Researcher: The target is human BolA-like protein 3, with this sequence: MAAWSPAAAAPLLRGIRGLPLHHRMFATQTEGELRVTQILKEKFPRATAIKVTDISGGCGAMYEIKIESEEFKEKRTVQQHQMVNQALKEEIKEMHGLRIFTSVPKR

The starting design is a 68-residue minibinder: GTLRVVYYRLEDPDFPDYLFFIFYDENDREEESLLLRIPEDGESPEETLKRYLRYFGIPFDGIELEEQ

Modelled complex:
């Protein structure tokens, strides 16, 4: 991931300590969401949809992952979700948990 | 409504401290899973699950929980 991003470059016009300073980023992904998304794209190159949401208030402790890929075809859900866990096995060590949704694309 | 959930204690050395929950809908279709770190305080799998469901605001009247 590049050192800059739209979220990291957000203007600090309201940089004075007070209401919505640091939690009012642009409507873009956090750095953690982008990193997890990038790993999933690399591990599931045929994925047709990937959505990663930090559900821990931006702390990176919990993520919700929705991923659609042909690589899940004819696998049981536990196998599909374990493929996601394995793809993120190093990142998970810094997390408290994951919520995972998988699907197979329509033909 | 009553949630239908199964869980696994993962035997994979990469995830020794985690419980893996699978949620089922009314048609016995698998919908989502939740991987949670096992708490140090001796909380049961059901208690751990309920704590996280309440944290995320997921309503339930009961849980049918089964270990696989």
């Amino acid at each position: 991931m590049a050192a800059w991003s739209p979220a990291a470059a957000a203007p600090l016009l309201r940089g004075i300590r007070g209401l919505p300073l640091h939690h009012r980023m642009f409507a873009t992904q956090t750095e953690g969401e982008l990193r997890v998304t990038q790993i999933l794209k690399e591990k599931f190159p045929r994925a047709t949809a990937i959505k990663v949401t930090d559900i821990s208030g931006g702390c990176g402790a919990m993520y919700e992952i929705k991923i659609e890929s042909e690589e899940f075809k004819e696998k049981r859900t536990v196998q599909q979700h374990q493929m996601v866990n394995q793809a993120l096995k190093e990142e998970i060590k810094e997390m408290h948990g994951l919520r995972i949704f998988t699907s197979v694309p329509k033909r | 409504g009553t949630l239908r959930v199964v869980y696994y204690r993962l035997e994979d050395p990469d995830f020794p401290d985690y419980l893996f929950f699978i949620f089922y809908d009314e048609n016995d279709r698998e919908e989502e899973s939740l991987l949670l770190r096992i708490p140090e305080d001796g909380e049961s799998p059901e208690e751990t699950l309920k704590r996280y469901l309440r944290y995320f605001g997921i309503p339930f009247d009961g849980i049918e929980l089964e270990e696989q």

Where do they meet?

Modeller: Every structure and binding outcome here is computed rather than measured. The binder's third strand pairs with the target's backbone at His96, Leu98 and Ile100. On one side, the binder covers a helical target surface running from Thr77 to Lys93. On the other, its helix rests on target Ile55, Met62 and Arg99.

Researcher: Take that design as the template. Does p.Phe15Leu reduce its affinity?

Modeller: No, predicted affinity seems steady. The loop phenylalanine lies against target Asn85, Gln86, Lys89 and Ile92, whereas leucine meets Lys89 and Lys93 in a shifted pose. New contacts, including a salt bridge from binder Asp12 to target Lys89, may compensate.

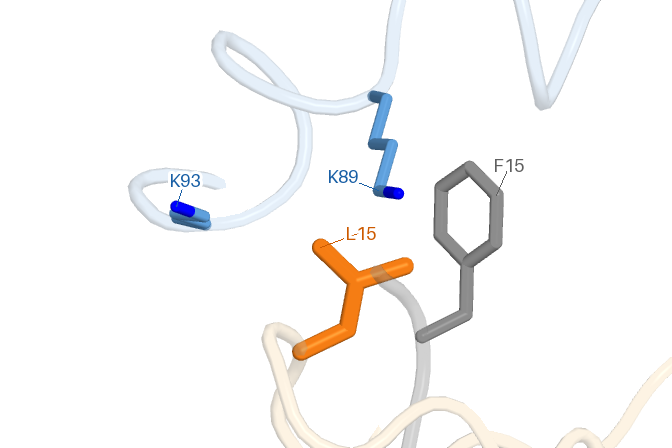
The p.Phe15Leu site, with the old binder overlaid on the new pose, the old side chain gray, the new one orange, and target Lys89 and Lys93 blue. These views use one predicted model apiece and draw its polar contacts as dashes; a bond that most other predictions lack is treated as absent in the text.

Researcher: Would p.Asp14Lys with p.Tyr18Ala raise or lower binding?

Modeller: Neither; predicted binding is about unchanged. Reversing the loop charge removes a salt bridge to target Lys89, and alanine on the second strand loses tyrosine's hydrogen bonds to the target backbone at Ile92 and Met95. Binder Pro16 settles against target Ile92 and Lys93, perhaps offsetting this.

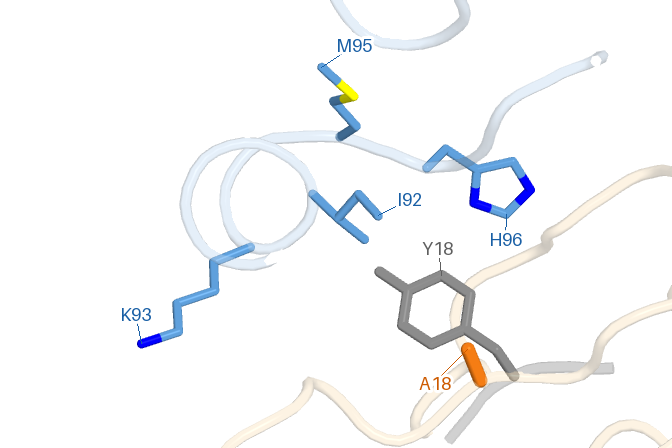
The p.Tyr18Ala site beside target Ile92, Lys93, Met95 and His96.

Researcher: Rank p.Phe56Asp against the template: which binds more strongly?

Modeller: The template, by prediction. The helix phenylalanine covers target Ile55, Met62 and Arg99. Aspartate forms a salt bridge with that arginine, which apparently cannot replace the hydrophobic packing.

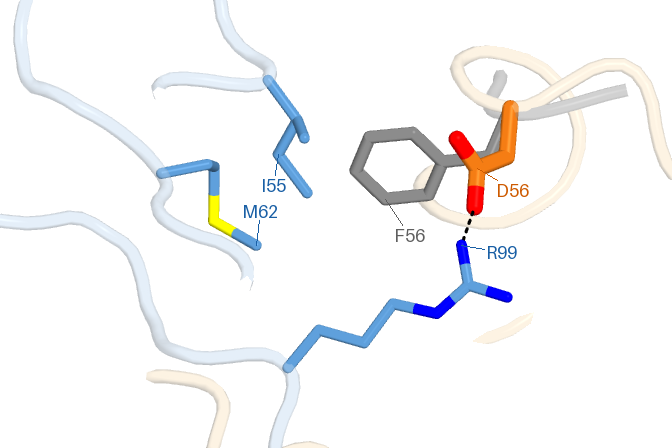
The p.Phe56Asp site with target Ile55, Met62 and Arg99.

Researcher: Would a mutant with p.Leu10Tyr, p.Glu32Leu and p.Phe56Trp bind better or worse?

Modeller: About the same, as modelled. The loop tyrosine adds a hydrogen bond to target Gln82. Leucine on the third strand exchanges a salt bridge to target Arg99 for contact with target Leu12 and Leu13, while tryptophan keeps phenylalanine's partners. Gains and losses may cancel.

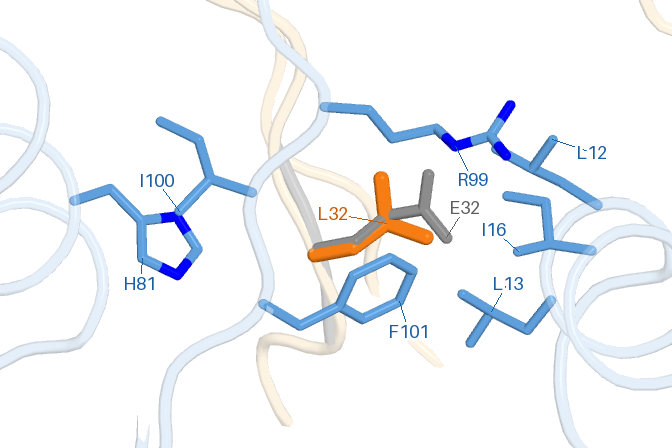
The p.Glu32Leu site near target Leu12, Leu13, Arg99 and Phe101, with the old binder overlaid on the new pose.

Researcher: Do p.Phe15Trp, p.Ser33Ala and p.Leu35Tyr together reduce affinity?

Modeller: Yes, predicted affinity decreases. Tryptophan retains the loop's contacts. On the third strand, alanine loses serine's hydrogen bond to target His81, while tyrosine bonds to that histidine but gives up leucine's packing against target Ile92 and Leu98. The pose moves, and binder Phe20 and Ile22 lose contacts with the target helix. Crowding is plausible, but no substitution can be singled out.

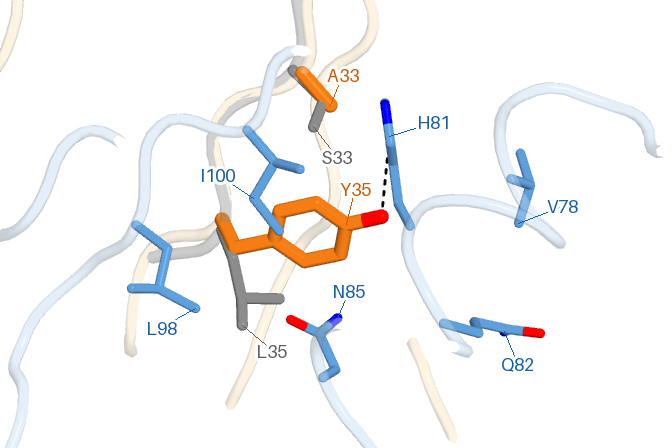
The p.Leu35Tyr and p.Ser33Ala sites near target His81, Asn85 and Ile100, with the old binder overlaid on the new pose.

Researcher: Would p.Tyr8Trp, p.Leu35Ser and p.Arg37Gln raise or lower binding?

Modeller: Lower it, the predictions suggest. Tryptophan on the first strand still meets target Val78. Serine hydrogen-bonds to target Asn85 but loses leucine's hydrophobic contacts, and glutamine lacks arginine's packing against target His96. Binder Tyr18 also loses its hydrogen bonds. The strands still pair, so backbone bonding alone seems insufficient.

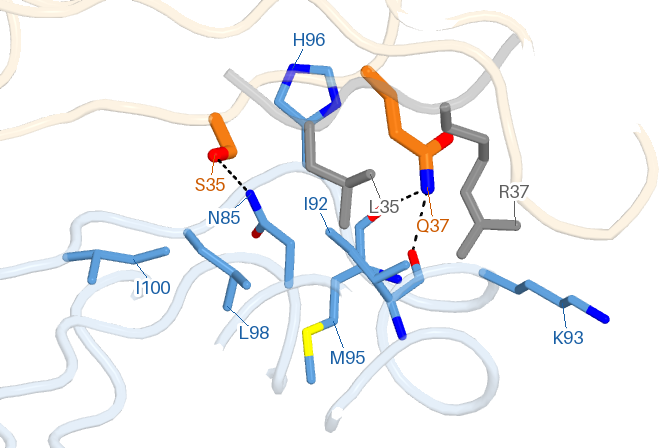
The p.Arg37Gln and p.Leu35Ser sites with target Asn85, Ile92, His96 and Leu98.

Researcher: Which binds more strongly, p.Ser33Gln or the template?

Modeller: The template is predicted to be far stronger. Its serine hydrogen-bonds to target His81 right where the backbone pairs with target Ile100. Glutamine may be too long for that space, though the mutant cannot be placed reliably enough to read its contacts.

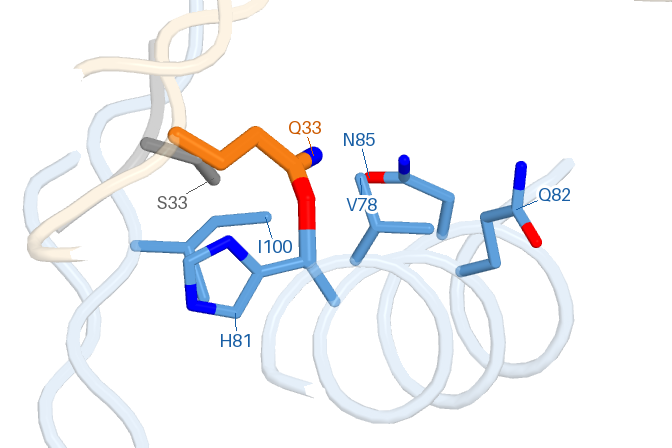
The p.Ser33Gln site with target Val78, His81 and Ile100.

Researcher: Would p.Tyr18Arg with p.Leu36Val bind better or worse?

Modeller: Better, by prediction, and this mutant becomes the template. Arginine keeps the hydrogen bonds to the target backbone at Ile92 and Met95 and also reaches His96; its flexible, donor-rich side chain suits exposed carbonyls. Valine on the third strand only grazes the target, as leucine does. Their separate contributions are unresolved.

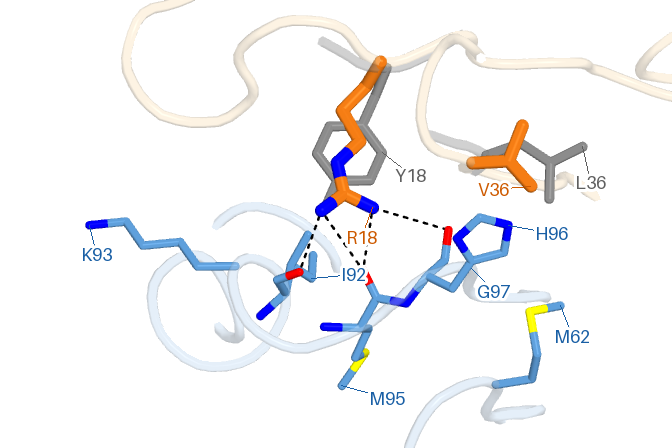
The p.Tyr18Arg and p.Leu36Val sites with target Ile92, Met95, His96 and Gly97.

Researcher: Does p.Glu30Pro reduce affinity?

Modeller: No, predicted affinity increases, so the template takes on this proline. The loop glutamate forms a salt bridge with target Arg76 and a hydrogen bond to the backbone of target Thr77; proline keeps only the packing against Thr77. The contacts don't explain the gain, though proline may stiffen the loop.

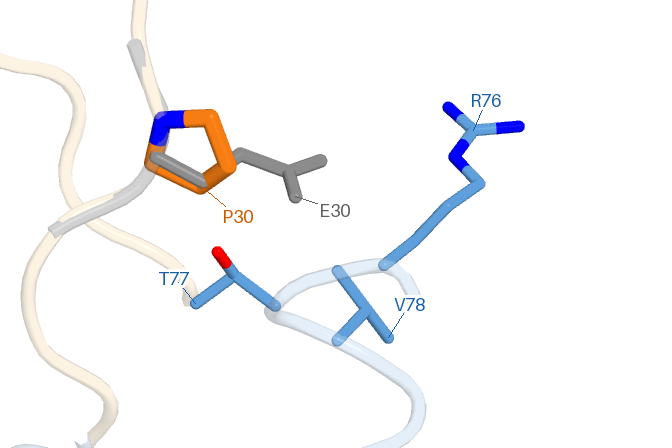
The p.Glu30Pro site with target Arg76, Thr77 and Val78.

Researcher: Would p.Arg18Ala with p.Ile58Gln raise or lower binding?

Modeller: Probably lower it, though the prediction is uncertain. Alanine cannot make arginine's bonds to the target backbone, and binder Asp14 loses its salt bridge to target Lys89. The loop glutamine gains a hydrogen bond to target Arg99, which may not make up the difference.

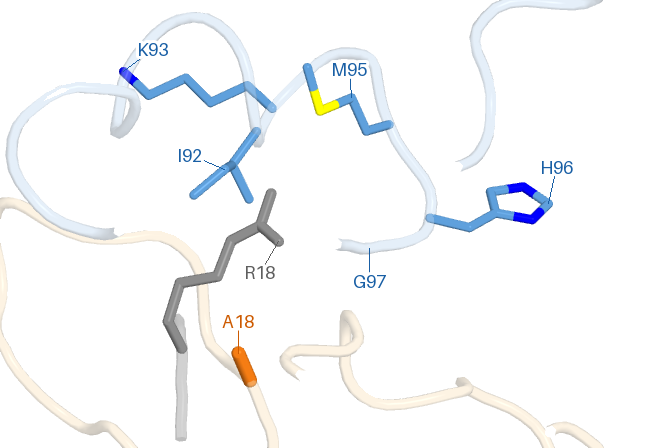
The p.Arg18Ala site with target Ile92, Met95 and His96.

Researcher: How does p.Arg18Leu rank against the template?

Modeller: They look equivalent in predicted binding. Leucine gives up the hydrogen bonds and only brushes target Ile92, but binder Arg37 now bonds to that residue's backbone, possibly standing in.

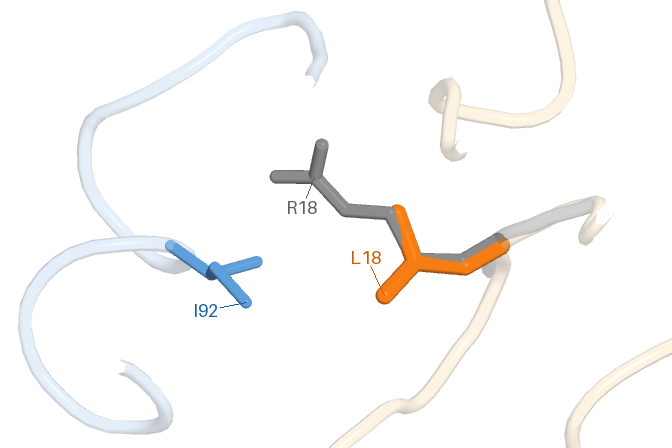
The p.Arg18Leu site beside target Ile92, with the old binder overlaid on the new pose.

Researcher: Would p.Arg18Phe bind better or worse?

Modeller: Neither; it is expected to bind about the same. The ring rests on target Ile92 in place of arginine's hydrogen bonds. Together with the leucine mutant, this suggests those bonds are replaceable.

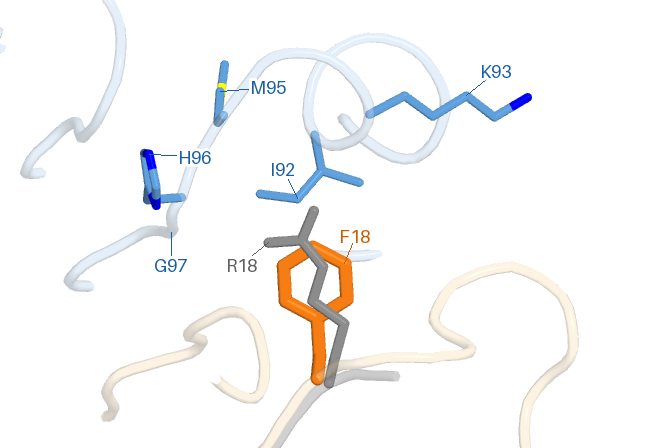
The p.Arg18Phe site with target Ile92, Lys93 and Met95.

Researcher: Do p.Asp12Ser, p.Arg18Met and p.Phe20Tyr reduce affinity?

Modeller: Yes, computed affinity falls. Serine loses the loop's hydrogen bond to target Gln86, and methionine trades arginine's bonds for packing against target Ile92, which binder Leu35 no longer contacts. Tyrosine on the second strand still meets target Gln82, although burying its hydroxyl could be costly. Any of these may contribute.

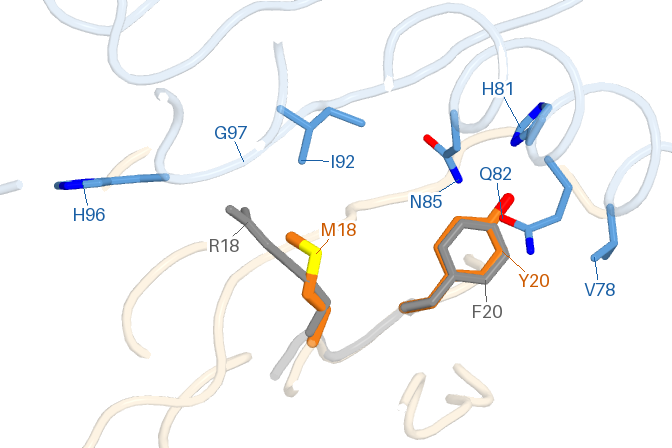
The p.Phe20Tyr and p.Arg18Met sites with target His81, Gln82, Asn85 and Ile92.

Researcher: Would p.Tyr55Phe with p.Phe56Trp raise or lower binding?

Modeller: Lower it, as modelled. Without its hydroxyl, binder position 55 loses a hydrogen bond to the backbone of target Ile55 and gains no real packing. Tryptophan keeps the same partners, as in the earlier neutral combination, so losing that bond with nothing in return is a possible cause, though added bulk could matter too.

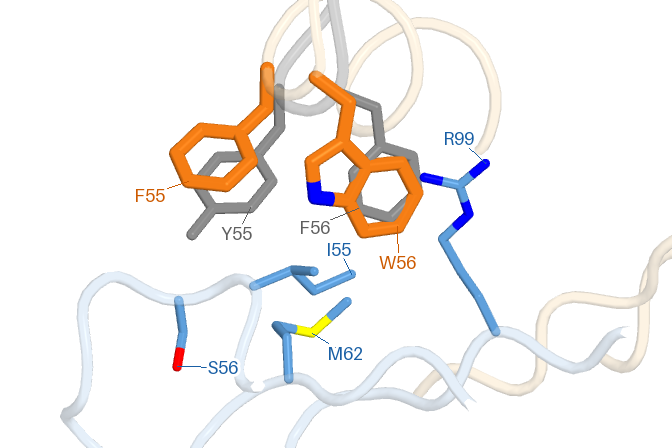
The p.Phe56Trp and p.Tyr55Phe sites with target Ile55, Met62 and Arg99.

Researcher: Rank the mutant carrying p.Tyr8Arg, p.Phe23Leu and p.Tyr55Met against the template.

Modeller: The mutant is predicted to bind far more strongly and becomes the template. Methionine also loses the bond to target Ile55, but lies against target Met62, where a flexible hydrophobic chain may fit better than a ring. Arginine only skims target Gln82, and binder position 23 makes no lasting contact before or after. Elsewhere, binder Phe20, Leu34 and Leu35 gain packing against target Val78, Arg99 and Asn85, respectively. The set may improve the overall fit, but no single substitution earns the credit.

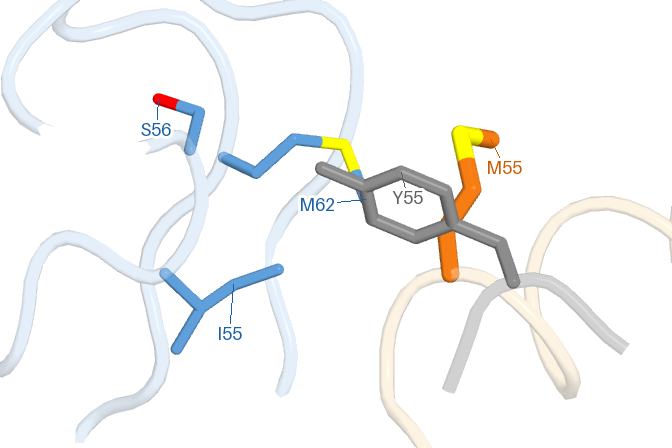
The p.Tyr55Met site with target Ile55, Ser56 and Met62.

Researcher: Would a mutant with p.Phe15Tyr, p.Ile22Leu and p.Glu32Tyr bind better or worse than the template?

Modeller: Neither; it is predicted to bind about the same. Binder Tyr15 adds hydrogen bonds to the target backbone at Asn85 and Gln86, while binder Leu22 sits more loosely on target Val78. Binder Tyr32 replaces the salt bridge to target Arg99 with packing. These exchanges seem to balance.

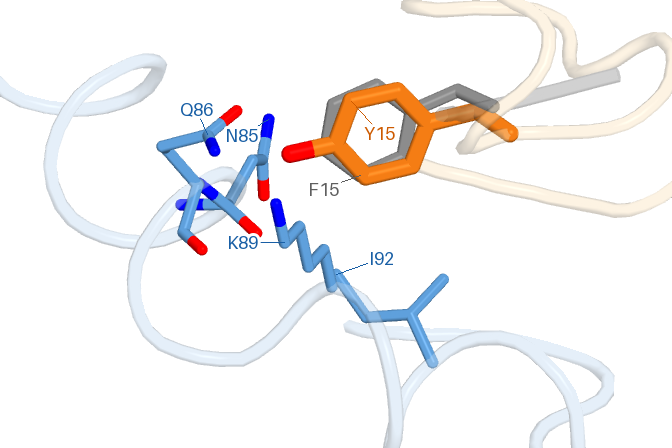
The p.Phe15Tyr site with target Asn85, Gln86, Lys89 and Ile92.

Researcher: Does p.Pro30Tyr reduce affinity?

Modeller: Yes, modelled affinity decreases. Tyrosine reaches beyond target Thr77 to Val78 and hydrogen-bonds to His81, but binder Phe15 loses target Gln86 and binder Phe20 loses target Val78. The ring may disturb nearby packing, or the loop may need proline's rigidity.

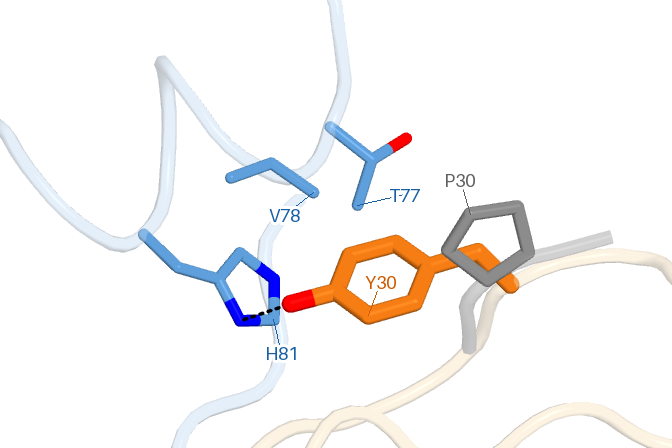
The p.Pro30Tyr site with target Thr77, Val78 and His81.

Researcher: Which design ranks highest overall?

Modeller: The one carrying p.Tyr8Arg, p.Tyr18Arg, p.Phe23Leu, p.Glu30Pro, p.Leu36Val and p.Tyr55Met. Its interface is modelled with confidence, and it is predicted to bind far better than the start.

Its sequence is: GTLRVVYRRLEDPDFPDRLFFILYDENDRPEESLLVRIPEDGESPEETLKRYLRMFGIPFDGIELEEQ

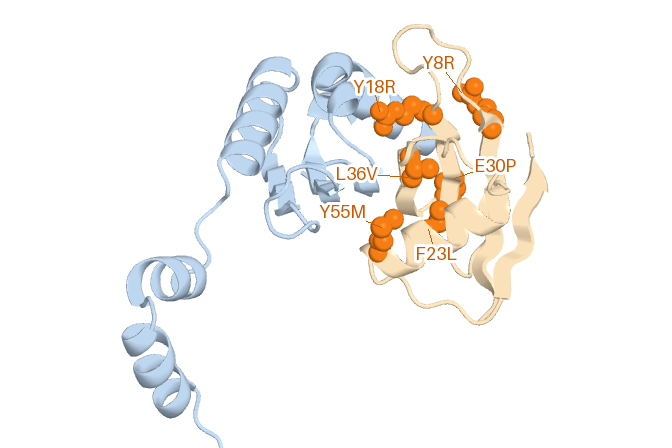
The final complex, with the target pale blue, the binder pale orange and side chains that differ from the start as orange spheres.

Researcher: What does this target want from a binder?

Modeller: The predictions favor a strand paired with target His96 to Ile100, carrying a small hydrogen-bonding Ser33 beside target His81, a hydrophobic Leu35 against target Ile92, and Arg37 reaching the target backbone. On the helical side, they favor keeping binder Phe20 and Ile22 over target Val78, with proline at binder position 30. On the other side, they favor hydrophobic cover of target Met62 and its neighbours by binder Tyr52, Met55 and Phe56, though Met55 is supported only alongside Arg8 and Leu23.

Binder positions 15, 18 and 32 appear more forgiving, each accepting several sizeable side chains. The predictions argue against glutamine at 33, aspartate at 56 and tyrosine at 30, and against the combinations that replace Leu35. In these models, an added hydrogen bond or salt bridge often fails to pay for the packing it displaces.